Mutational analysis of a minibinder against ribosome-binding factor A

The target was ribosome-binding factor A from the Parcubacteria group.

Target sequence: MSNFRDIKIENRVKELSASFIEREASPSSLITVTRVLMSKDSKKAKIMISVLPKEKENAAYGFIKRNLGEMRKYISSSLKINPIPFLDVEIDEGEKNRQKIDELLNNS

Starting binder sequence: MSFESIFREYFARVTGARSPEELRRELRYMGEKGHIYWAQFLHLYRLYRRGRFTPLDEELFRELLEEIREEIRRRARAAAAR

A model of the two together, with the target as the first chain:
Amino acid sequence: MSNFRDIKIENRVKELSASFIEREASPSSLITVTRVLMSKDSKKAKIMISVLPKEKENAAYGFIKRNLGEMRKYISSSLKINPIPFLDVEIDEGEKNRQKIDELLNNS
Amino acid sequence: MSFESIFREYFARVTGARSPEELRRELRYMGEKGHIYWAQFLHLYRLYRRGRFTPLDEELFRELLEEIREEIRRRARAAAAR
């Protein structure tokens, strides 16, 4: 049951972070939460985002980075479950060489 | 309403896909990048379903489809080059 609860929290963090961004970010770009990566102990969550158009990527990243505290407050108040993870943000690059990385790991 | 028109106009011409299901299948062949494109597509679709799809979102939707087209072309060129 702990695995089910962890998946549920991850999905909720993804949904709530996306909701916060839609409410607070400039409408000049589309900022999409593509996935949430949880640390093994569930104390940290990395919000992966992608931005359209690409030219707005740095501005979007900076906005979210500056607002991680407010995002955490929003998520905390909405979930009413403690503790929630501390948040960070990263641009989702869509690993172009994932297959090569997998091959390197498998060849040893 | 406008979402469906943009989808038909741009999707069929750009990707050859006639439906979201066909698009999803094409994006699966792109791996992690396809996952990102699909997430962006679903985001725009959700905005449309909720009545929050603005003229700027229409413009960004067109840009997304063009990015997908360019990625398809890039992959075809890379495969042909060796």

All structures were predicted, and the binding outcomes were computed from them rather than measured.

The first variant combined p.Lys33Leu and p.Leu64Gln, and the predicted consequence was a large loss in complex formation. Binder Lys33 had only grazed target Gly94, and Leu64 target Leu52. The variant could not be placed reliably, which such marginal contacts did not explain.

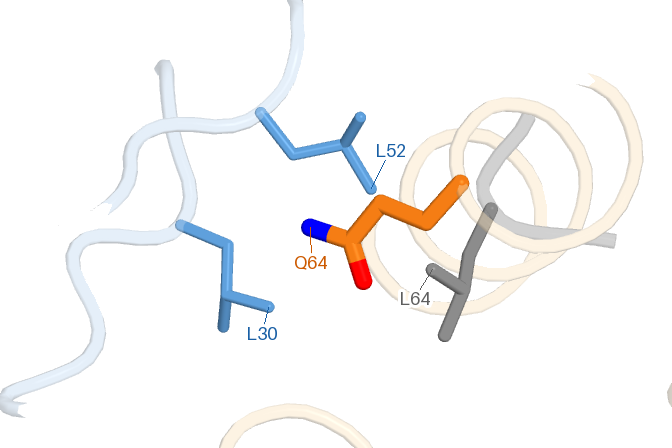
p.Leu64Gln overlaid on the earlier pose near target Leu30 and Leu52, with the old side chain gray, the new one orange and target residues blue. Here and below, any dashes link polar atoms that lie close in one sampled model; some don't hold up in repeat predictions, and the text doesn't count them.

Following p.Leu56Arg and p.Leu60Phe, in helix 4, the target was predicted to be bound better than by the starting design. Binder Arg56 replaced packing against target Ser28 with a hydrogen bond to its backbone. Phe60 kept the leucine's contacts with target Leu30 and Leu52 and added Ser28 and Ser29, suggesting that the larger ring covered this partly hydrophobic patch more fully. The variant became the baseline.

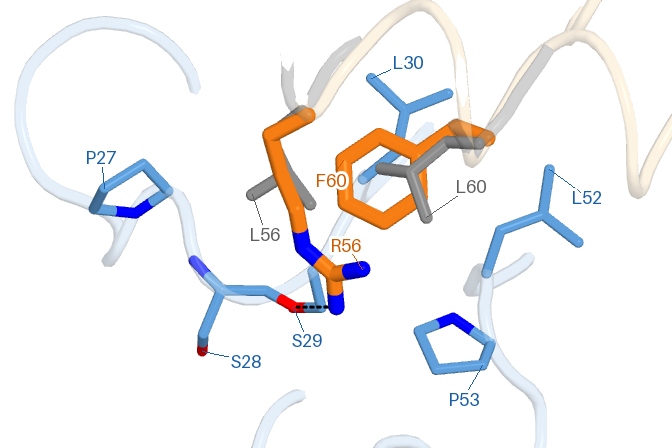
p.Leu60Phe and p.Leu56Arg beside target Ser28, Ser29, Leu30 and Leu52.

For p.His35Arg with p.Gln40Glu, in helix 3, the predicted outcome was a large loss of affinity. Binder His35 had hydrogen-bonded to target Arg35 and the Thr34 backbone. Gln40 had packed against target Thr32, Ser50 and Leu52 and hydrogen-bonded to Ser50. No dependable pose emerged, possibly because glutamate placed an unpaired charge among these neutral residues.

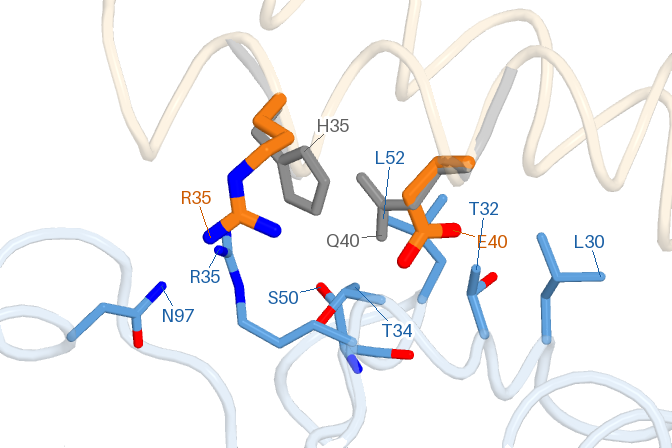
p.Gln40Glu and p.His35Arg overlaid on the earlier pose near target Thr32, Thr34, Arg35 and Ser50.

The variant with p.Ala39Leu and p.Phe60Lys was predicted to bind far less tightly than the baseline. Binder Lys60 hydrogen-bonded to the backbone of target Pro27 and Ser29 but abandoned Leu52. Leu39 still touched target Thr34, yet binder His35 lost its backbone bond there and Gln40 its packing on target Thr32. The bulkier leucine may have crowded helix 3 away from the strands.

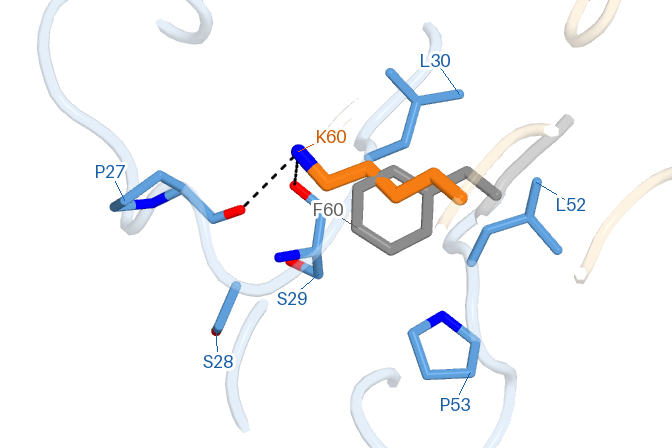
p.Phe60Lys beside target Pro27, Ser29, Leu30 and Leu52.

Combining p.Gln40Lys and p.Phe60Leu brought a computed loss in complex formation. Binder Lys40 still hydrogen-bonded to target Ser50 but no longer packed against Thr32 or Leu52, while Leu60 lost target Ser28. Keeping the hydrogen bond apparently did not make up for the reduced packing.

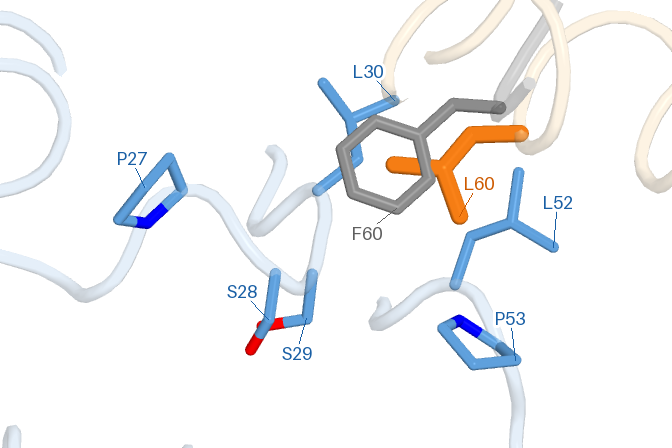
p.Phe60Leu beside target Ser28, Ser29, Leu30 and Leu52.

After p.Leu44Trp and p.Asp57Leu, the target was expected to be bound worse than by the baseline. Binder Leu44 had rested against target Leu30, which Asp57 only brushed. Neither replacement made a stable contact, so tryptophan may have been too large to occupy the leucine's place.

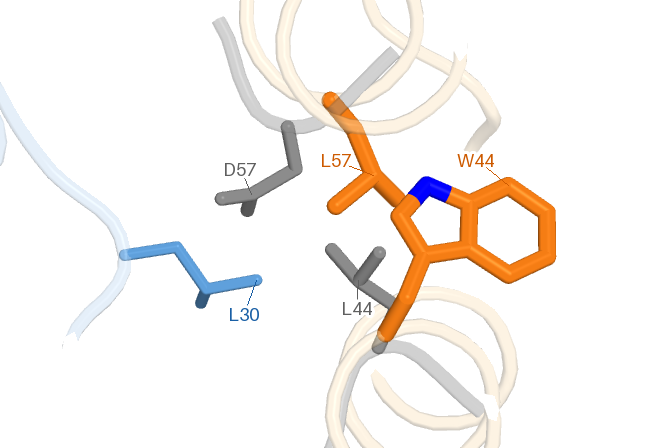
p.Leu44Trp and p.Asp57Leu near target Leu30.

For p.His35Leu with p.Leu47Ala, the prediction was a large loss of affinity, with no reliable pose. Leucine could not reproduce the side-chain hydrogen bonding of binder His35 at target Thr34 and Arg35. Binder Leu47 had lain only loosely against target Glu22 and Leu30, although shortening it could also have contributed.

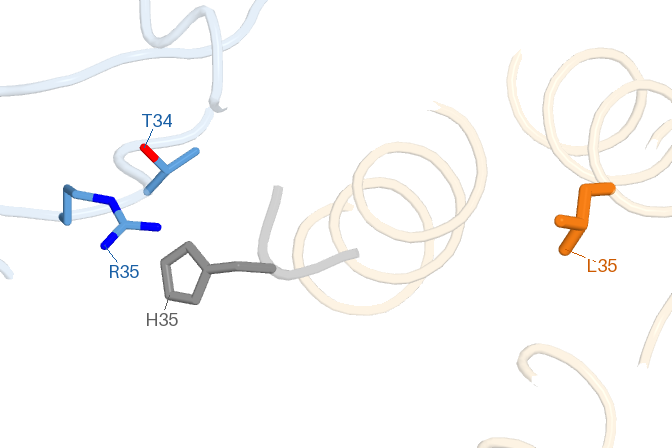
p.His35Leu overlaid on the earlier pose near target Thr34 and Arg35.

The variant with p.Glu32Asn and p.Arg56Leu was modelled as binding about as tightly as the baseline and was not kept. Binder Asn32 exchanged a salt bridge with target Arg35 for hydrogen bonds to Arg35 and Asp92. Leu56 returned to packing on target Ser28. Unless these effects cancelled, the earlier gain probably owed more to binder Phe60 than to Arg56.

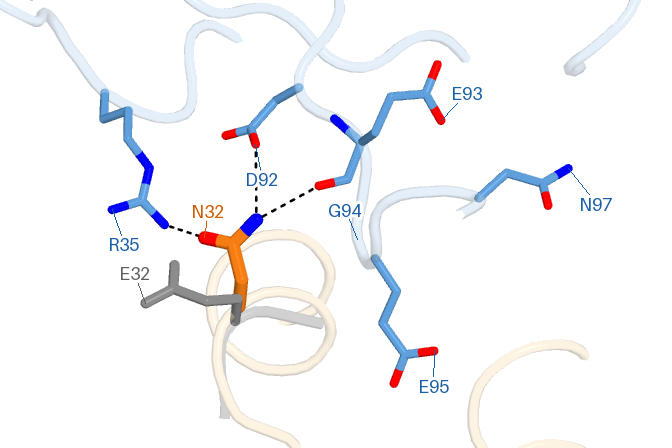
p.Glu32Asn beside target Arg35, Asp92 and Gly94.

Pairing p.Glu32Asp with p.Arg50Tyr produced a predicted loss in complex formation. Binder Asp32 preserved both the salt bridge with target Arg35 and the packing on Gly94. Tyr50 forfeited the arginine's salt bridge with target Glu22 and gained no lasting contact, making that lost charge pair the likelier cause.

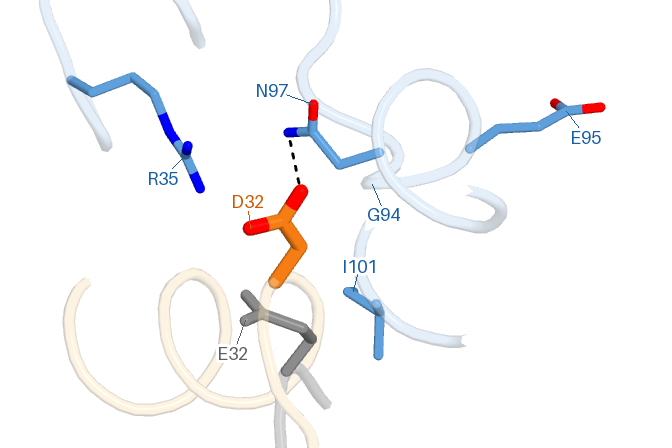
p.Glu32Asp beside target Arg35 and Gly94.

Following p.Phe11Met and p.His35Arg, the target was predicted to be bound about as well as by the baseline, which was retained. Binder position 11, in helix 1, stayed clear of the target. The new binder Arg35 lost the histidine's hydrogen bonds and approached the like-charged target Arg35, but formed a possibly compensating salt bridge with target Asp92. This tolerance implicated p.Gln40Glu in the earlier paired loss.

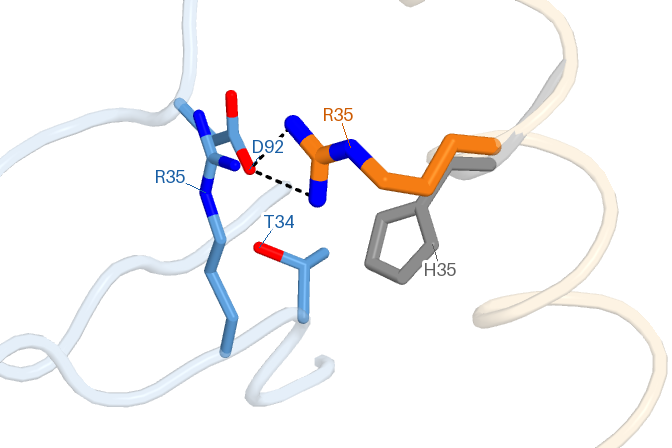
p.His35Arg beside target Thr34, Arg35 and Asp92.

For p.Glu32Asn with p.His43Tyr, the computed outcome was a large loss of affinity. Binder Asn32 hydrogen-bonded to target Arg35, Asp92 and the Gly94 backbone. Tyr43 kept contact with target Leu30 but lost the histidine's packing and hydrogen bond at Thr32. Because Asn32 had been tolerated before, the larger ring at position 43 was the more plausible cause.

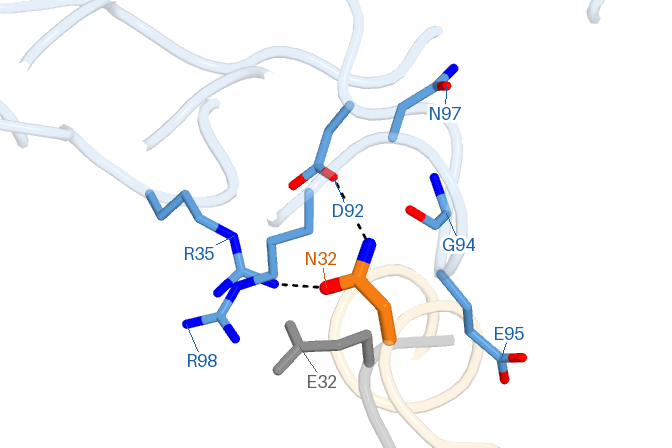
p.Glu32Asn beside target Arg35, Asp92 and Gly94.

The variant with p.Leu47Gln and p.Phe60Thr was expected to bind far less tightly than the baseline, and its placement was uncertain. Both mutations put polar side chains where hydrophobic ones had faced target Leu30. Threonine was probably too small to span the surface that binder Phe60 had covered, from target Ser28 to Leu52.

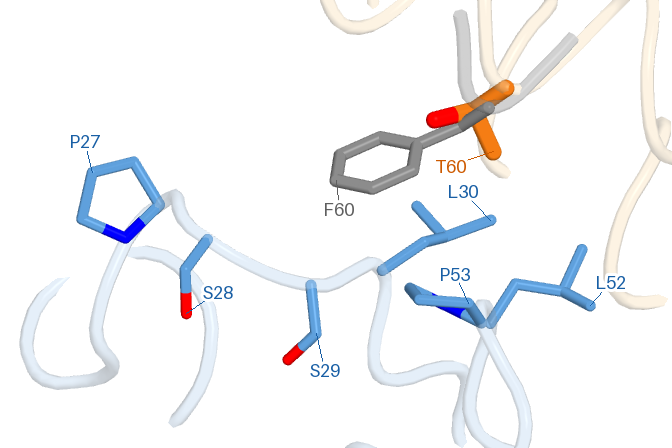
p.Phe60Thr near target Ser28, Ser29, Leu30 and Leu52.

Together, p.Glu32Asn and p.Gln40Thr caused a large predicted loss in complex formation, leaving no trustworthy pose. Given the earlier tolerance of Asn32, suspicion fell on binder Thr40. Its short, branched side chain may have been unable to reach target Ser50 and Leu52 as glutamine had.

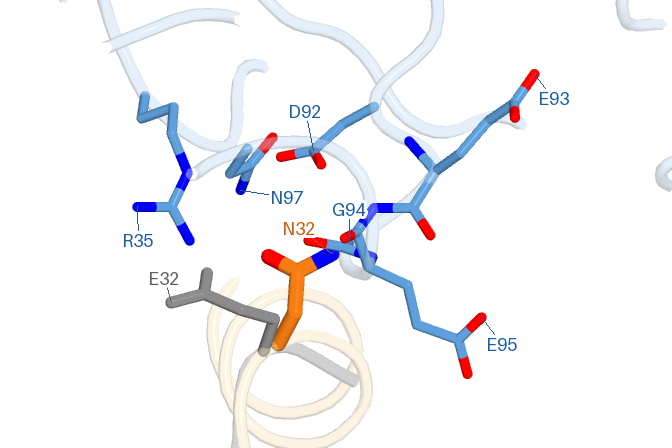
p.Glu32Asn overlaid on the earlier pose near target Arg35, Asp92 and Gly94.

After p.Phe60Met and p.Leu64Ala, the target was predicted to be bound much worse than by the baseline. Binder Met60 packed on target Ser29 and Leu30 but lost Ser28 and Leu52. Ala64 now touched target Leu52, and binder Arg46 formed a salt bridge with target Glu22, yet neither apparently made up for the missing ring.

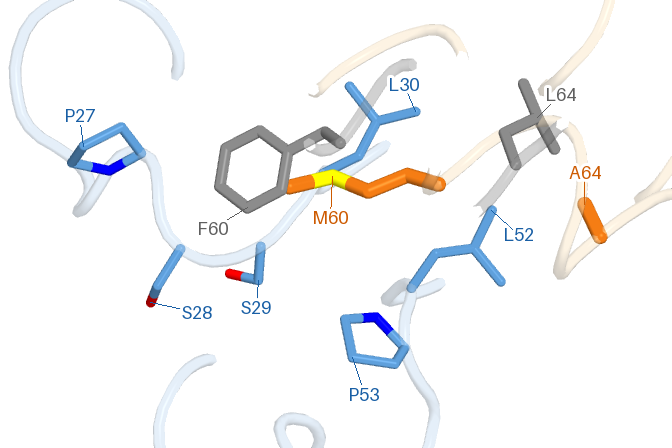
p.Phe60Met and p.Leu64Ala near target Ser29, Leu30 and Leu52.

For p.Phe60Val with p.Glu63Asp, the modelled outcome was a loss of affinity. Binder Val60 held target Leu30 and Leu52 but lost Ser28 and Ser29. Asp63 gave up the glutamate's packing on target Leu52 and Pro53. Although binder Leu64 moved into contact with Leu52, the shorter side chains probably left the patch less well covered.

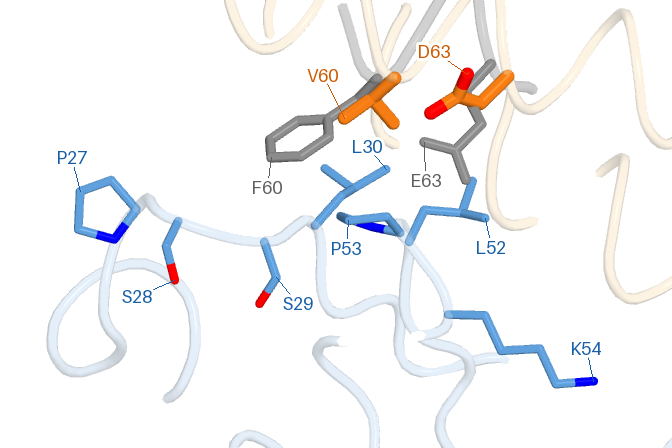
p.Phe60Val and p.Glu63Asp near target Leu30, Leu52 and Pro53.

The variant with p.Tyr10Glu and p.Glu22Asp, in binder helices 1 and 2, was predicted to bind more tightly than the baseline. Neither position made a persistent target contact before or after, so the contacts did not explain the gain. Both mutations were carried into the new baseline.

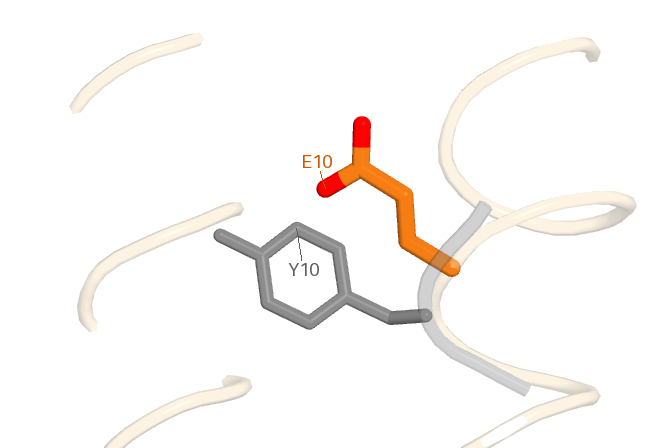
p.Tyr10Glu, with no target residue close enough to be drawn.

Introducing p.Lys33Gln and p.Gln40Glu gave a large computed loss in complex formation and no credible pose. Binder Lys33 had made no stable target contact, whereas Gln40 had engaged target Thr32, Ser50 and Leu52. The result again suggested that a carboxylate suited this uncharged site poorly, and the baseline stood.

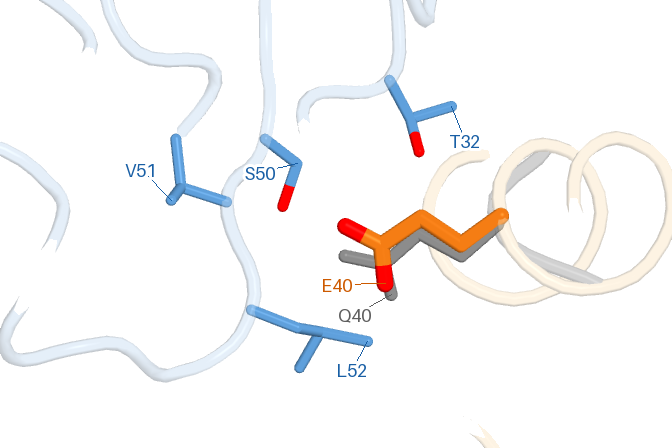
p.Gln40Glu overlaid on the earlier pose near target Thr32, Ser50 and Leu52.

The best design carried p.Tyr10Glu, p.Glu22Asp, p.Leu56Arg and p.Leu60Phe. It had a confidently modelled interface and was predicted to bind better than the starting design.

Final binder sequence: MSFESIFREEFARVTGARSPEDLRRELRYMGEKGHIYWAQFLHLYRLYRRGRFTPRDEEFFRELLEEIREEIRRRARAAAAR

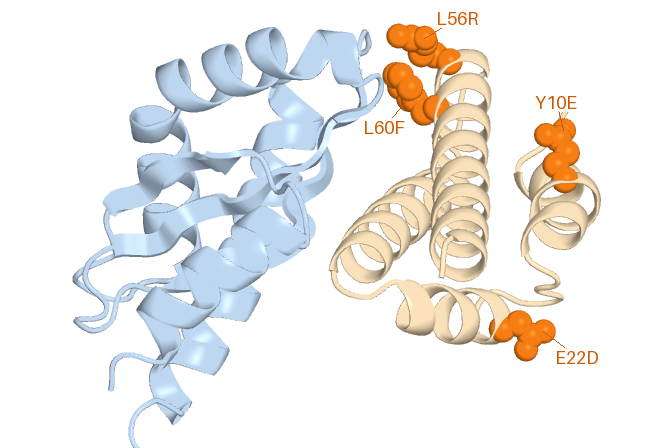
The final complex, with the target pale blue, the binder pale orange and side chains that differ from the start as orange spheres.

Overall, the predictions favored close packing on the target's strands, bordered by charge pairs, although the paired mutations left individual contributions inferred. On binder helix 4, they favored aromatic Phe60 across target Ser28, Ser29, Leu30, Leu52 and Pro53, with the long Glu63 beside Pro53. On helix 3, they favored neutral Gln40 at target Ser50, His43 at Thr32, aliphatic Leu44 at Leu30, small Ala39 at Thr34 and positive Arg50 opposite Glu22. Binder Ile36 also packed on target Thr34 but was never varied. Near target Arg35 and Asp92, polar alternatives appeared acceptable, namely asparagine at binder position 32 and arginine at 35, and position 56 appeared to accept leucine or arginine. The predictions argued against charged or shorter residues at binder position 40, smaller or non-aromatic ones at 60, greater bulk at 39, 43 and 44, leucine at 35 and removal of the charge at 50.